The binder covers the edge and one face of a β-sheet, along with part of the neighbouring helices, in a DddA-like double-stranded DNA deaminase toxin from Streptomyces. Every structure and every effect on binding described here is computed, not measured.

Target sequence: MVAGATPVLVHNCNPLDGIADELAGSKLTTGQVVDDAGNKVGAPVSSGENGSFVQVRDALRKSGVPQDAAGGFAAASHVETKIASAMRSNGVQRATVVINNSDGVCSGPYSCMTGVSAILPRGSSLTSFWRTGEGWHGVTMLGGG

Starting binder: RPQYFEFDSPDDFGAMKRYAEEVEAGTATPESRALAKKLIGKYRGALSLFGGAFGLDEDELLA

In silico complex, binder last:
């Protein structure tokens, strides 16, 4: 008697796997916004004091988030806050990003989560997914402000 | 303090999002509710925050 194979095993294809593979080659923490079908939206966003860093830093300063120990806003260099800033500027209520950081999204008073909460208005959210050796993980961050 | 919730996979997020949209539109079925109850059990610590992301309260999601 032939035991049926489970078809799901031949679909080793989360649609985001290809994106995670591409991002894994980047030296910087990098994120790719995707739509509901898993297609890329726009160009990848990199961490660092580049791109929209200044705009994000200014937004964090205006929102009243605490300065870090160096007197700055380290979260402004992060992919998630840069995307949140773009969402707010463009009136995008919900977005999804794939990031290459296997440690995920940082938390705490100076973190990406604090920054995203401060930038996005209530009713908006940003969902970030990342891949590890153990599989996919994600977090949805809600706007607070 | 920031509000957030975590997922084990993009598939779980997509299924929960679809269910929340069905509840909001009034199109949830007994079958979709049964699937959603399994996911709600898995993510029970995040239920109220998930509702917040979609403008639904915990009772609406559990109905």
């Amino acid at each position: 008697m032939v035991a049926g194979a489970t078809p799901v095993l031949v679909h080793n294809c989360n649609p985001l796997d290809g994106i995670a593979d591409e991002l894994a080659g980047s030296k910087l923490t990098t994120g790719q916004v995707v739509d509901d079908a898993g297609n890329k939206v726009g160009a990848p966003v990199s961490s660092g004091e580049n791109g929209s860093f200044v705009q994000v830093r200014d937004a964090l300063r205006k929102s009243g988030v605490p300065q870090d120990a160096a007197g700055g806003f380290a979260a402004a260099s992060h992919v998630e806050t840069k995307i949140a800033s773009a969402m707010r500027s463009n009136g995008v209520q919900r977005a999804t990003v794939v990031i290459n950081n296997s440690d995920g999204v940082c938390s705490g008073p100076y973190s990406c989560m604090t920054g995203v909460s401060a930038i996005l208005p209530r009713g908006s959210s940003l969902t970030s997914f990342w891949r590890t050796g153990e599989g996919w993980h994600g977090v949805t961050m809600l706007g607070g402000g | 303090r920031p509000q957030y919730f975590e997922f084990d996979s993009p598939d779980d997020f997509g299924a929960m999002k679809r269910y929340a949209e069905e509840v909001e539109a009034g199109t949830a079925t007994p079958e979709s509710r049964a699937l959603a109850k399994k996911l709600i059990g898995k993510y029970r610590g995040a239920l109220s925050l998930f509702g917040g992301a979609f403008g639904l309260d915990e009772d609406e999601l559990l109905a």

The binder lays a strand along the sheet's edge, with Q3, F5 and F7 making backbone hydrogen bonds to target L142, T140 and G138. Its first helix crosses the face, presenting P10, F13 and K17. Each round edits the best design so far, called the incumbent.

Round 1 makes G52Y in the binder's third helix, where the glycine only grazes target L142. Predicted affinity decreases, and the starting design stays. The variant cannot be placed reliably on the target, so no contacts explain the loss, though a rigid ring may be hard to accommodate here.

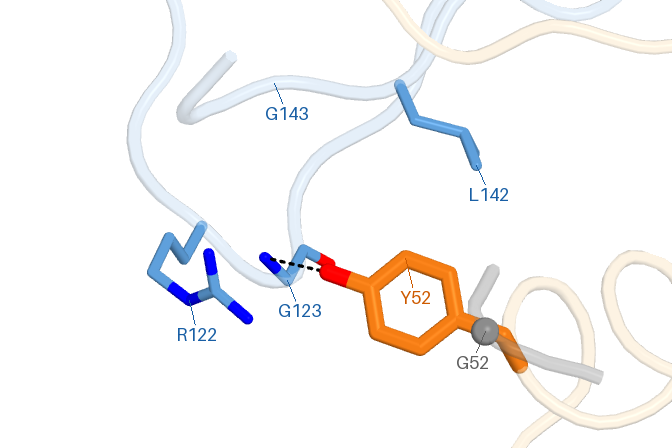
G52Y near target R122, G123, L142 and G143, with the old side chain gray, the new one orange and target residues blue. In every panel, a dashed line is a polar contact in that particular model; a bond that most other predictions lack is treated as absent in the text.

Round 2 tries F13V in the first helix, replacing a ring that rests on target T127 and F129. The result is a predicted loss, and the edit is dropped. The binding geometry becomes uncertain; plausibly, valine is too short to anchor the helix on the sheet.

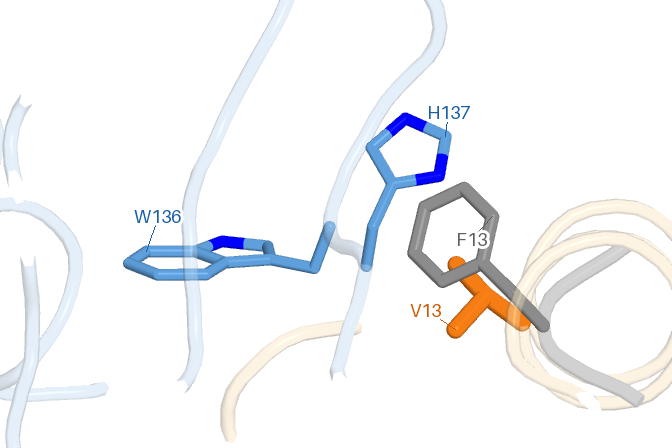
F13V with target W136 and H137, the old binder laid onto the new pose.

Round 3 moves one residue along to G14F, where the glycine has no lasting contact with the target. A large predicted gain makes this the incumbent. F14 lies against target D36, and binder K17 now packs there as well as forming its salt bridge, while binder E6 eases away from target V139. The ring probably fills unused space, and replacing glycine may also steady the helix.

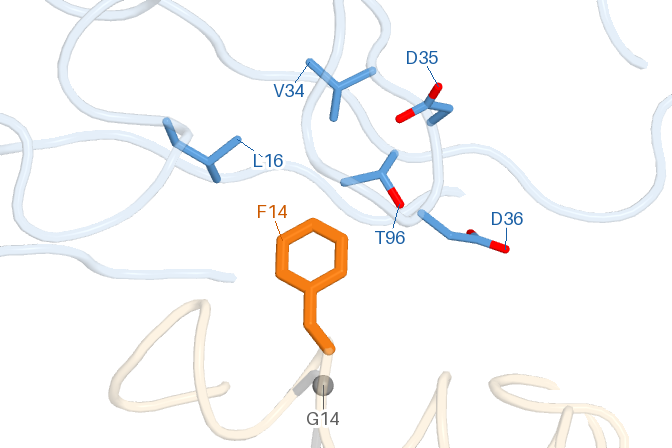
G14F beside target L16, V34, D35, D36 and T96.

Round 4 reverses a charge with K17D, removing the lysine that pairs with target D36. Predicted affinity is essentially unchanged, so K17 stays. The aspartate sits near the like charge of D36 but forms a salt bridge with target R94, which also gains a backbone hydrogen bond from binder F54. The new interactions may offset those given up.

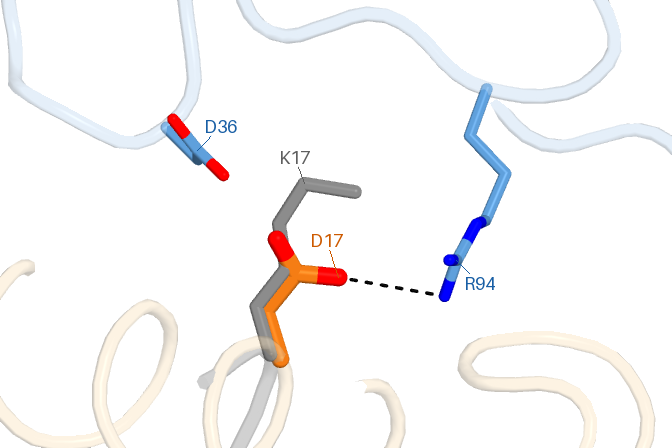
K17D with target D36 and R94.

Round 5 combines Q3E and E6N. Binder Q3, in the opening loop, bonds to and leans on target L142, while E6, in the strand, only brushes target G138 and V139. The pair brings no appreciable predicted change and is set aside. Both new residues repeat the old contacts, suggesting that charge matters little here, although opposing effects could cancel.

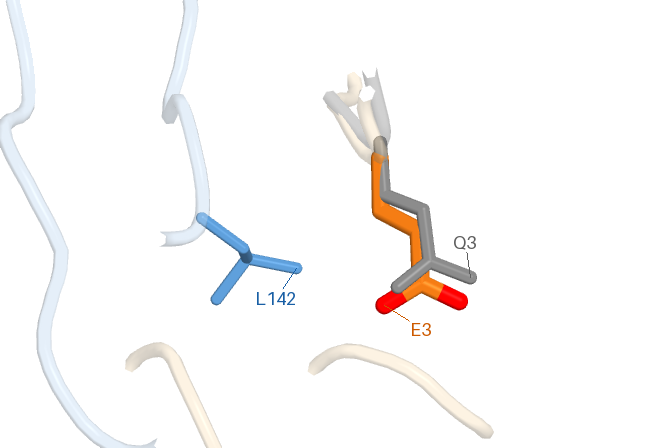
Q3E next to target L142.

Round 6 makes G52R, at a glycine whose backbone now hydrogen-bonds to target S125. Predicted affinity increases sharply, and R52 is carried forward. The arginine lies near target R122, a like-charge pairing that does not explain the gain, but binder F54 now settles against target R94. Arginine favors helices and is more flexible than tyrosine, so it may stabilize the third helix while adapting to the available room.

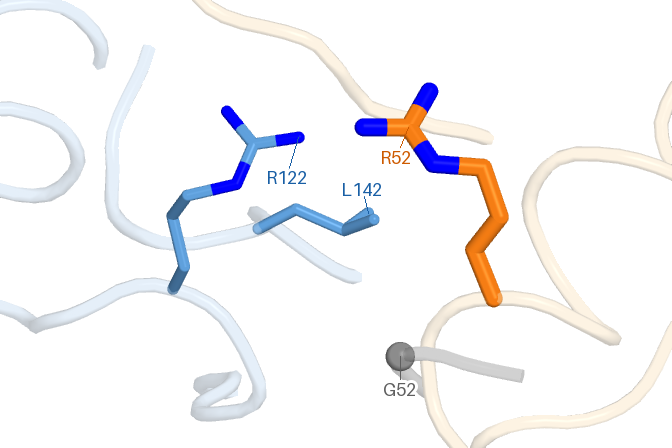
G52R near target R122 and L142.

Round 7 shortens a third-helix side chain with L49V; the leucine makes only glancing contact with target L142. A predicted loss follows, and the incumbent stands. Valine touches L142 just as lightly, while binder P2 leaves target M113 and T114, and R52 moves away from target R122. The local contacts offer little explanation, but valine may cost helix stability without adding packing in this setting.

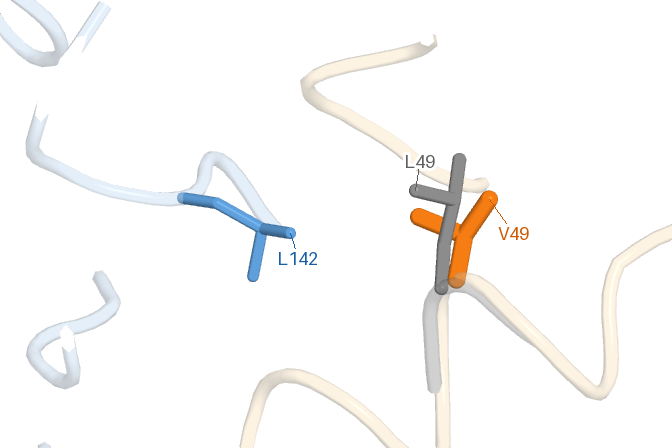
L49V beside target L142.

Round 8 pairs R1H, at the binder's tip, with D11Q, in its first helix. The old residues just skim target G145 and N14, respectively. Predicted affinity holds level, and neither edit is kept. H1 finds no stable partner, whereas Q11 packs against N14 and hydrogen-bonds to it. Such a bond may do little more than replace one with water.

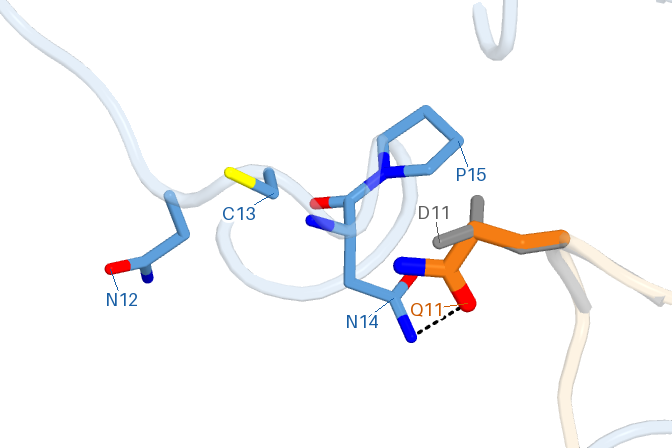
D11Q with target N12, C13, N14 and P15.

Round 9 applies F13V to the incumbent carrying F14 and R52, in which F13 still covers target T127 and F129. The predicted loss is large, so phenylalanine remains. Valine reaches both residues, but the interface shifts: binder F14, K17 and A53 pick up target L16, T96 and S125, respectively, and F54 lifts off target R94. A smaller side chain can keep the same neighbours while presumably burying much less of their surface.

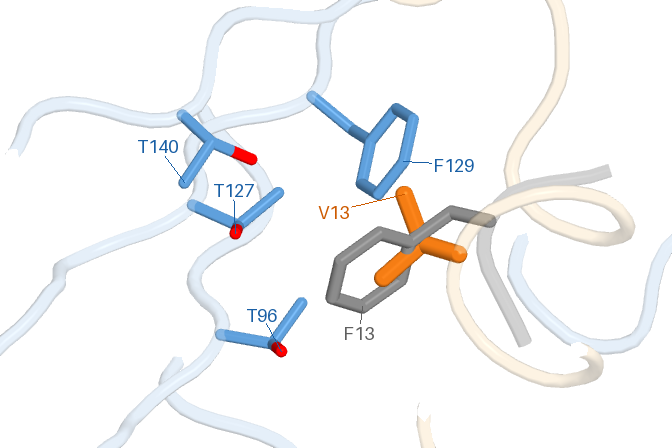
F13V among target T96, T127, F129 and T140.

Round 10 makes F5V and L49V together. The F5 ring extends from the binder strand over target T140 and L142, while L49 scarcely reaches L142. Predicted affinity increases, and both edits enter the incumbent. V5 keeps the backbone bond to T140 but gives up the packing, which V49 takes over; the P2 and R52 contacts lost in round 7 disappear again. Since L49V alone was unfavorable, removing the ring probably lets the third helix approach the sheet. The effect of F5V alone is unknown.

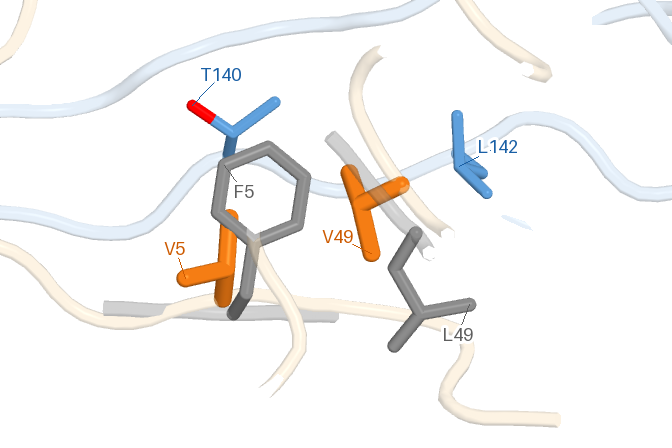
F5V and L49V with target T140 and L142.

Round 11 adds a hydroxyl through F7Y. This strand residue sits against target F129 and pairs its backbone with G138. The edit gives a predicted loss and is discarded. Y7 retains those interactions, adds packing along target G138 to T140 and hydrogen-bonds to T140. However, binder Q3 loses its backbone bond to target L142, and Y4 leaves target M141, so accommodating the hydroxyl may pry up the strand's other end.

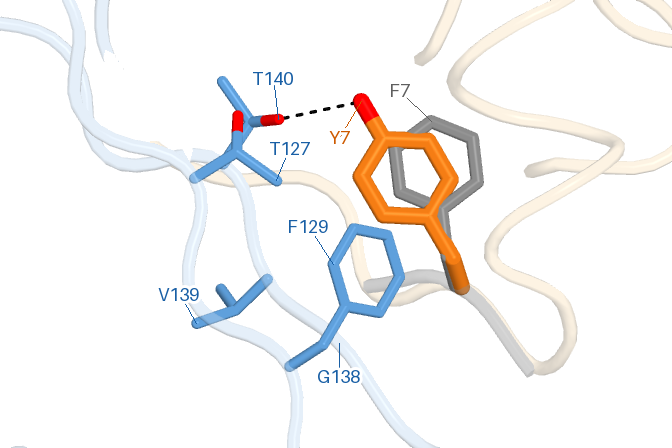
F7Y among target T127, F129, G138, V139 and T140.

Round 12 tests Q3N, where the glutamine now holds target L142 through its backbone alone. Predicted affinity hardly moves, and Q3 stays. Asparagine makes the same bond, as is reasonable for an interaction that uses no side-chain atoms.

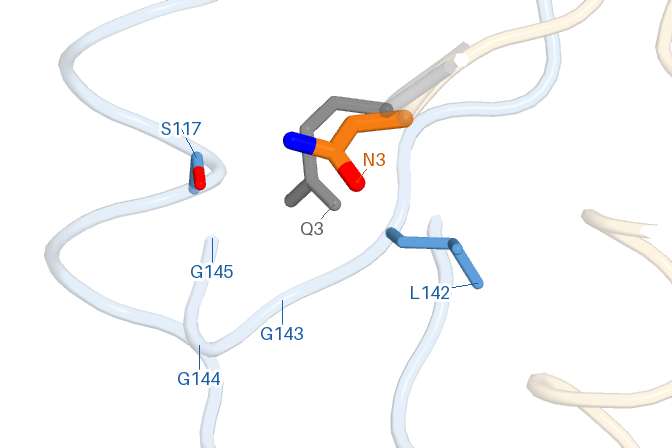
Q3N near target S117, L142, G143, G144 and G145.

Round 13 joins Q3I, at that same backbone contact, with K17Y, at the salt bridge to target D36. Predicted affinity decreases, and both are dropped. I3 preserves the backbone bond, and Y17 trades the salt bridge for packing against target D36 and R94. Binder F13 gains target T96, while Y4 loses target M141. Either edit could be responsible, since neither is tested alone.

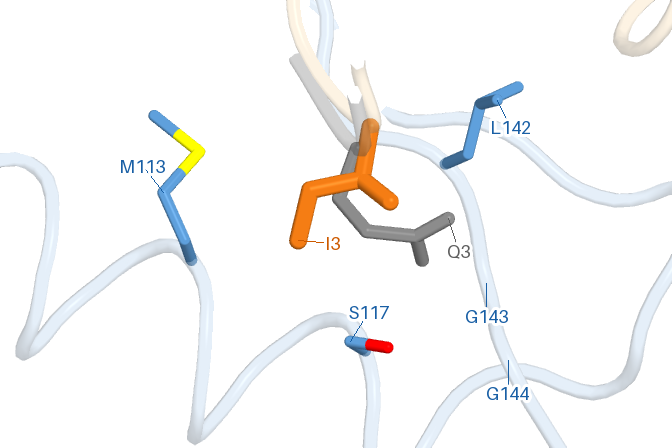
Q3I near target M113, S117, L142, G143 and G144.

Round 14 introduces F13V alongside V5 and V49, with the old ring again seated on target T127 and F129. A large predicted loss leaves the incumbent in place. V13 holds only F129, and binder Y4, F7 and V49 lose their packing with target M141, F129 and T140, respectively. Renewed contacts at binder P2 and Q3 do not compensate, suggesting that the ring helps seat much of the interface.

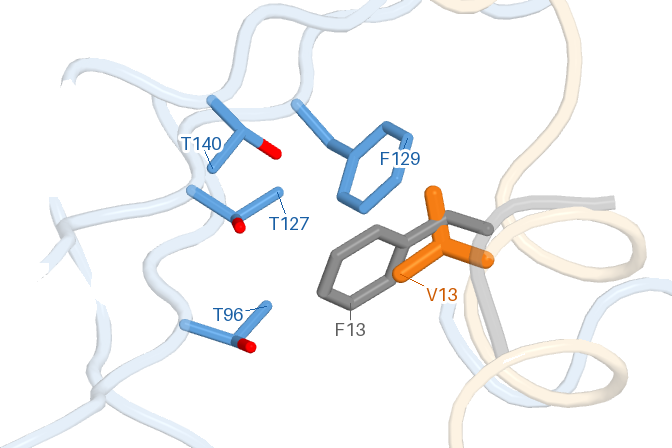
F13V with target T96, T127, F129 and T140.

Round 15 removes a hydroxyl with Y4F, at a strand residue nestled against target M113, V139 and M141. There is no clear predicted gain or loss, and Y4 is retained. F4 keeps M113 and V139, though not M141, so the ring probably matters more than its hydroxyl.

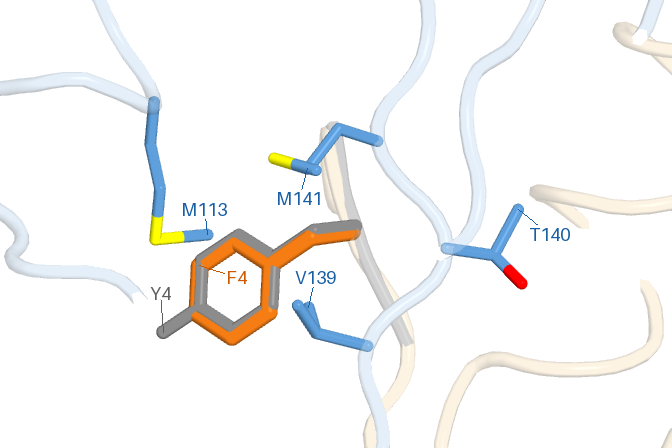
Y4F beside target M113, V139, T140 and M141.

Round 16 combines K17A and F54Y, changing the binder residues that meet target D36 and R94. Predicted affinity stays about the same, and the incumbent is unchanged. A17 makes no persistent contact, Y54 still lies against R94, and binder F13 adds target T96. Together with round 4, this suggests that the salt bridge to D36 is dispensable.

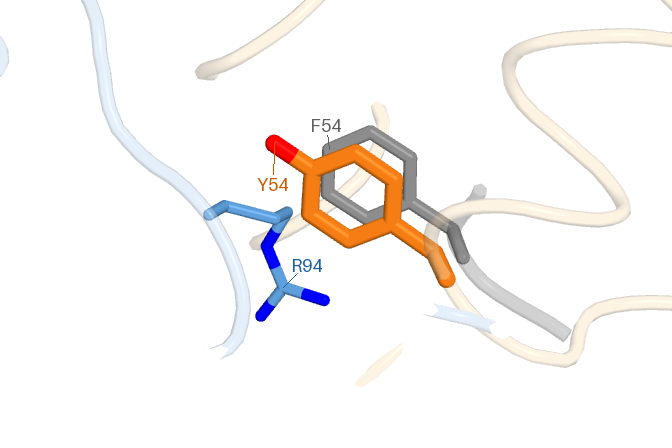
F54Y next to target R94.

Round 17 makes V5E and P10D. Binder V5 pairs its backbone with target T140, and P10, early in the first helix, tucks among target N14, L16, F129 and W136. Predicted affinity decreases steeply, and the pair is rejected. No dependable placement on the target emerges. Putting a charge into proline's largely nonpolar niche is a likely cause, but the two edits cannot be separated.

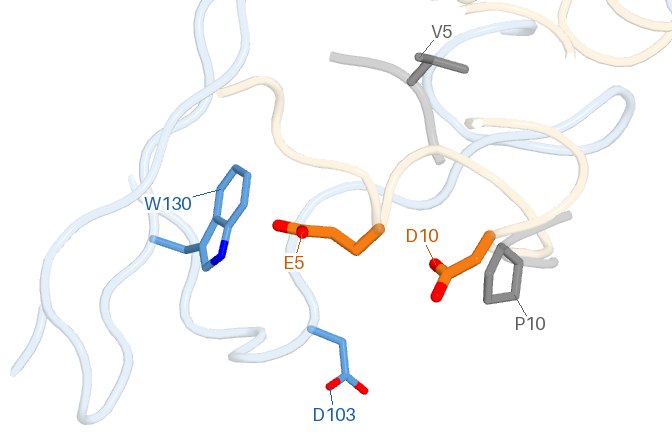
P10D and V5E with target D103 and W130, the old binder laid onto the new pose.

The best design overall is the incumbent from round 10, carrying F5V, G14F, L49V and G52R. It shows a large predicted gain over the start, and its interface is modelled with confidence.

Final binder: RPQYVEFDSPDDFFAMKRYAEEVEAGTATPESRALAKKLIGKYRGALSVFGRAFGLDEDELLA

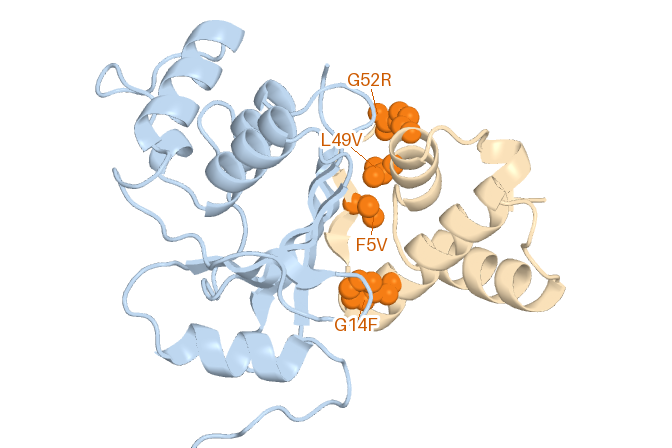
The whole final complex, with the target pale blue, the binder pale orange and side chains that differ from the start as orange spheres.

The predictions favor a binder that extends the target's sheet through backbone bonds at positions 3, 5 and 7, then covers the nearby nonpolar surface. That means a ring at position 4 against target M113 and V139, phenylalanines at 7 and 13 around target F129, and a compact proline at 10 beside target W136. They also favor phenylalanine over glycine at binder position 14, against target D36. In the third helix they favor arginine at 52, which ends up against target L142, a ring at 54 on target R94, and valine at 49 when position 5 is also valine.

Polar changes at binder positions 1, 3, 6 and 11 offer little, and position 17 need not be positive. The predictions argue against shrinking F13, placing tyrosine at 7 or 52, shortening L49 alone, combining I3 with Y17, and making positions 5 and 10 acidic together.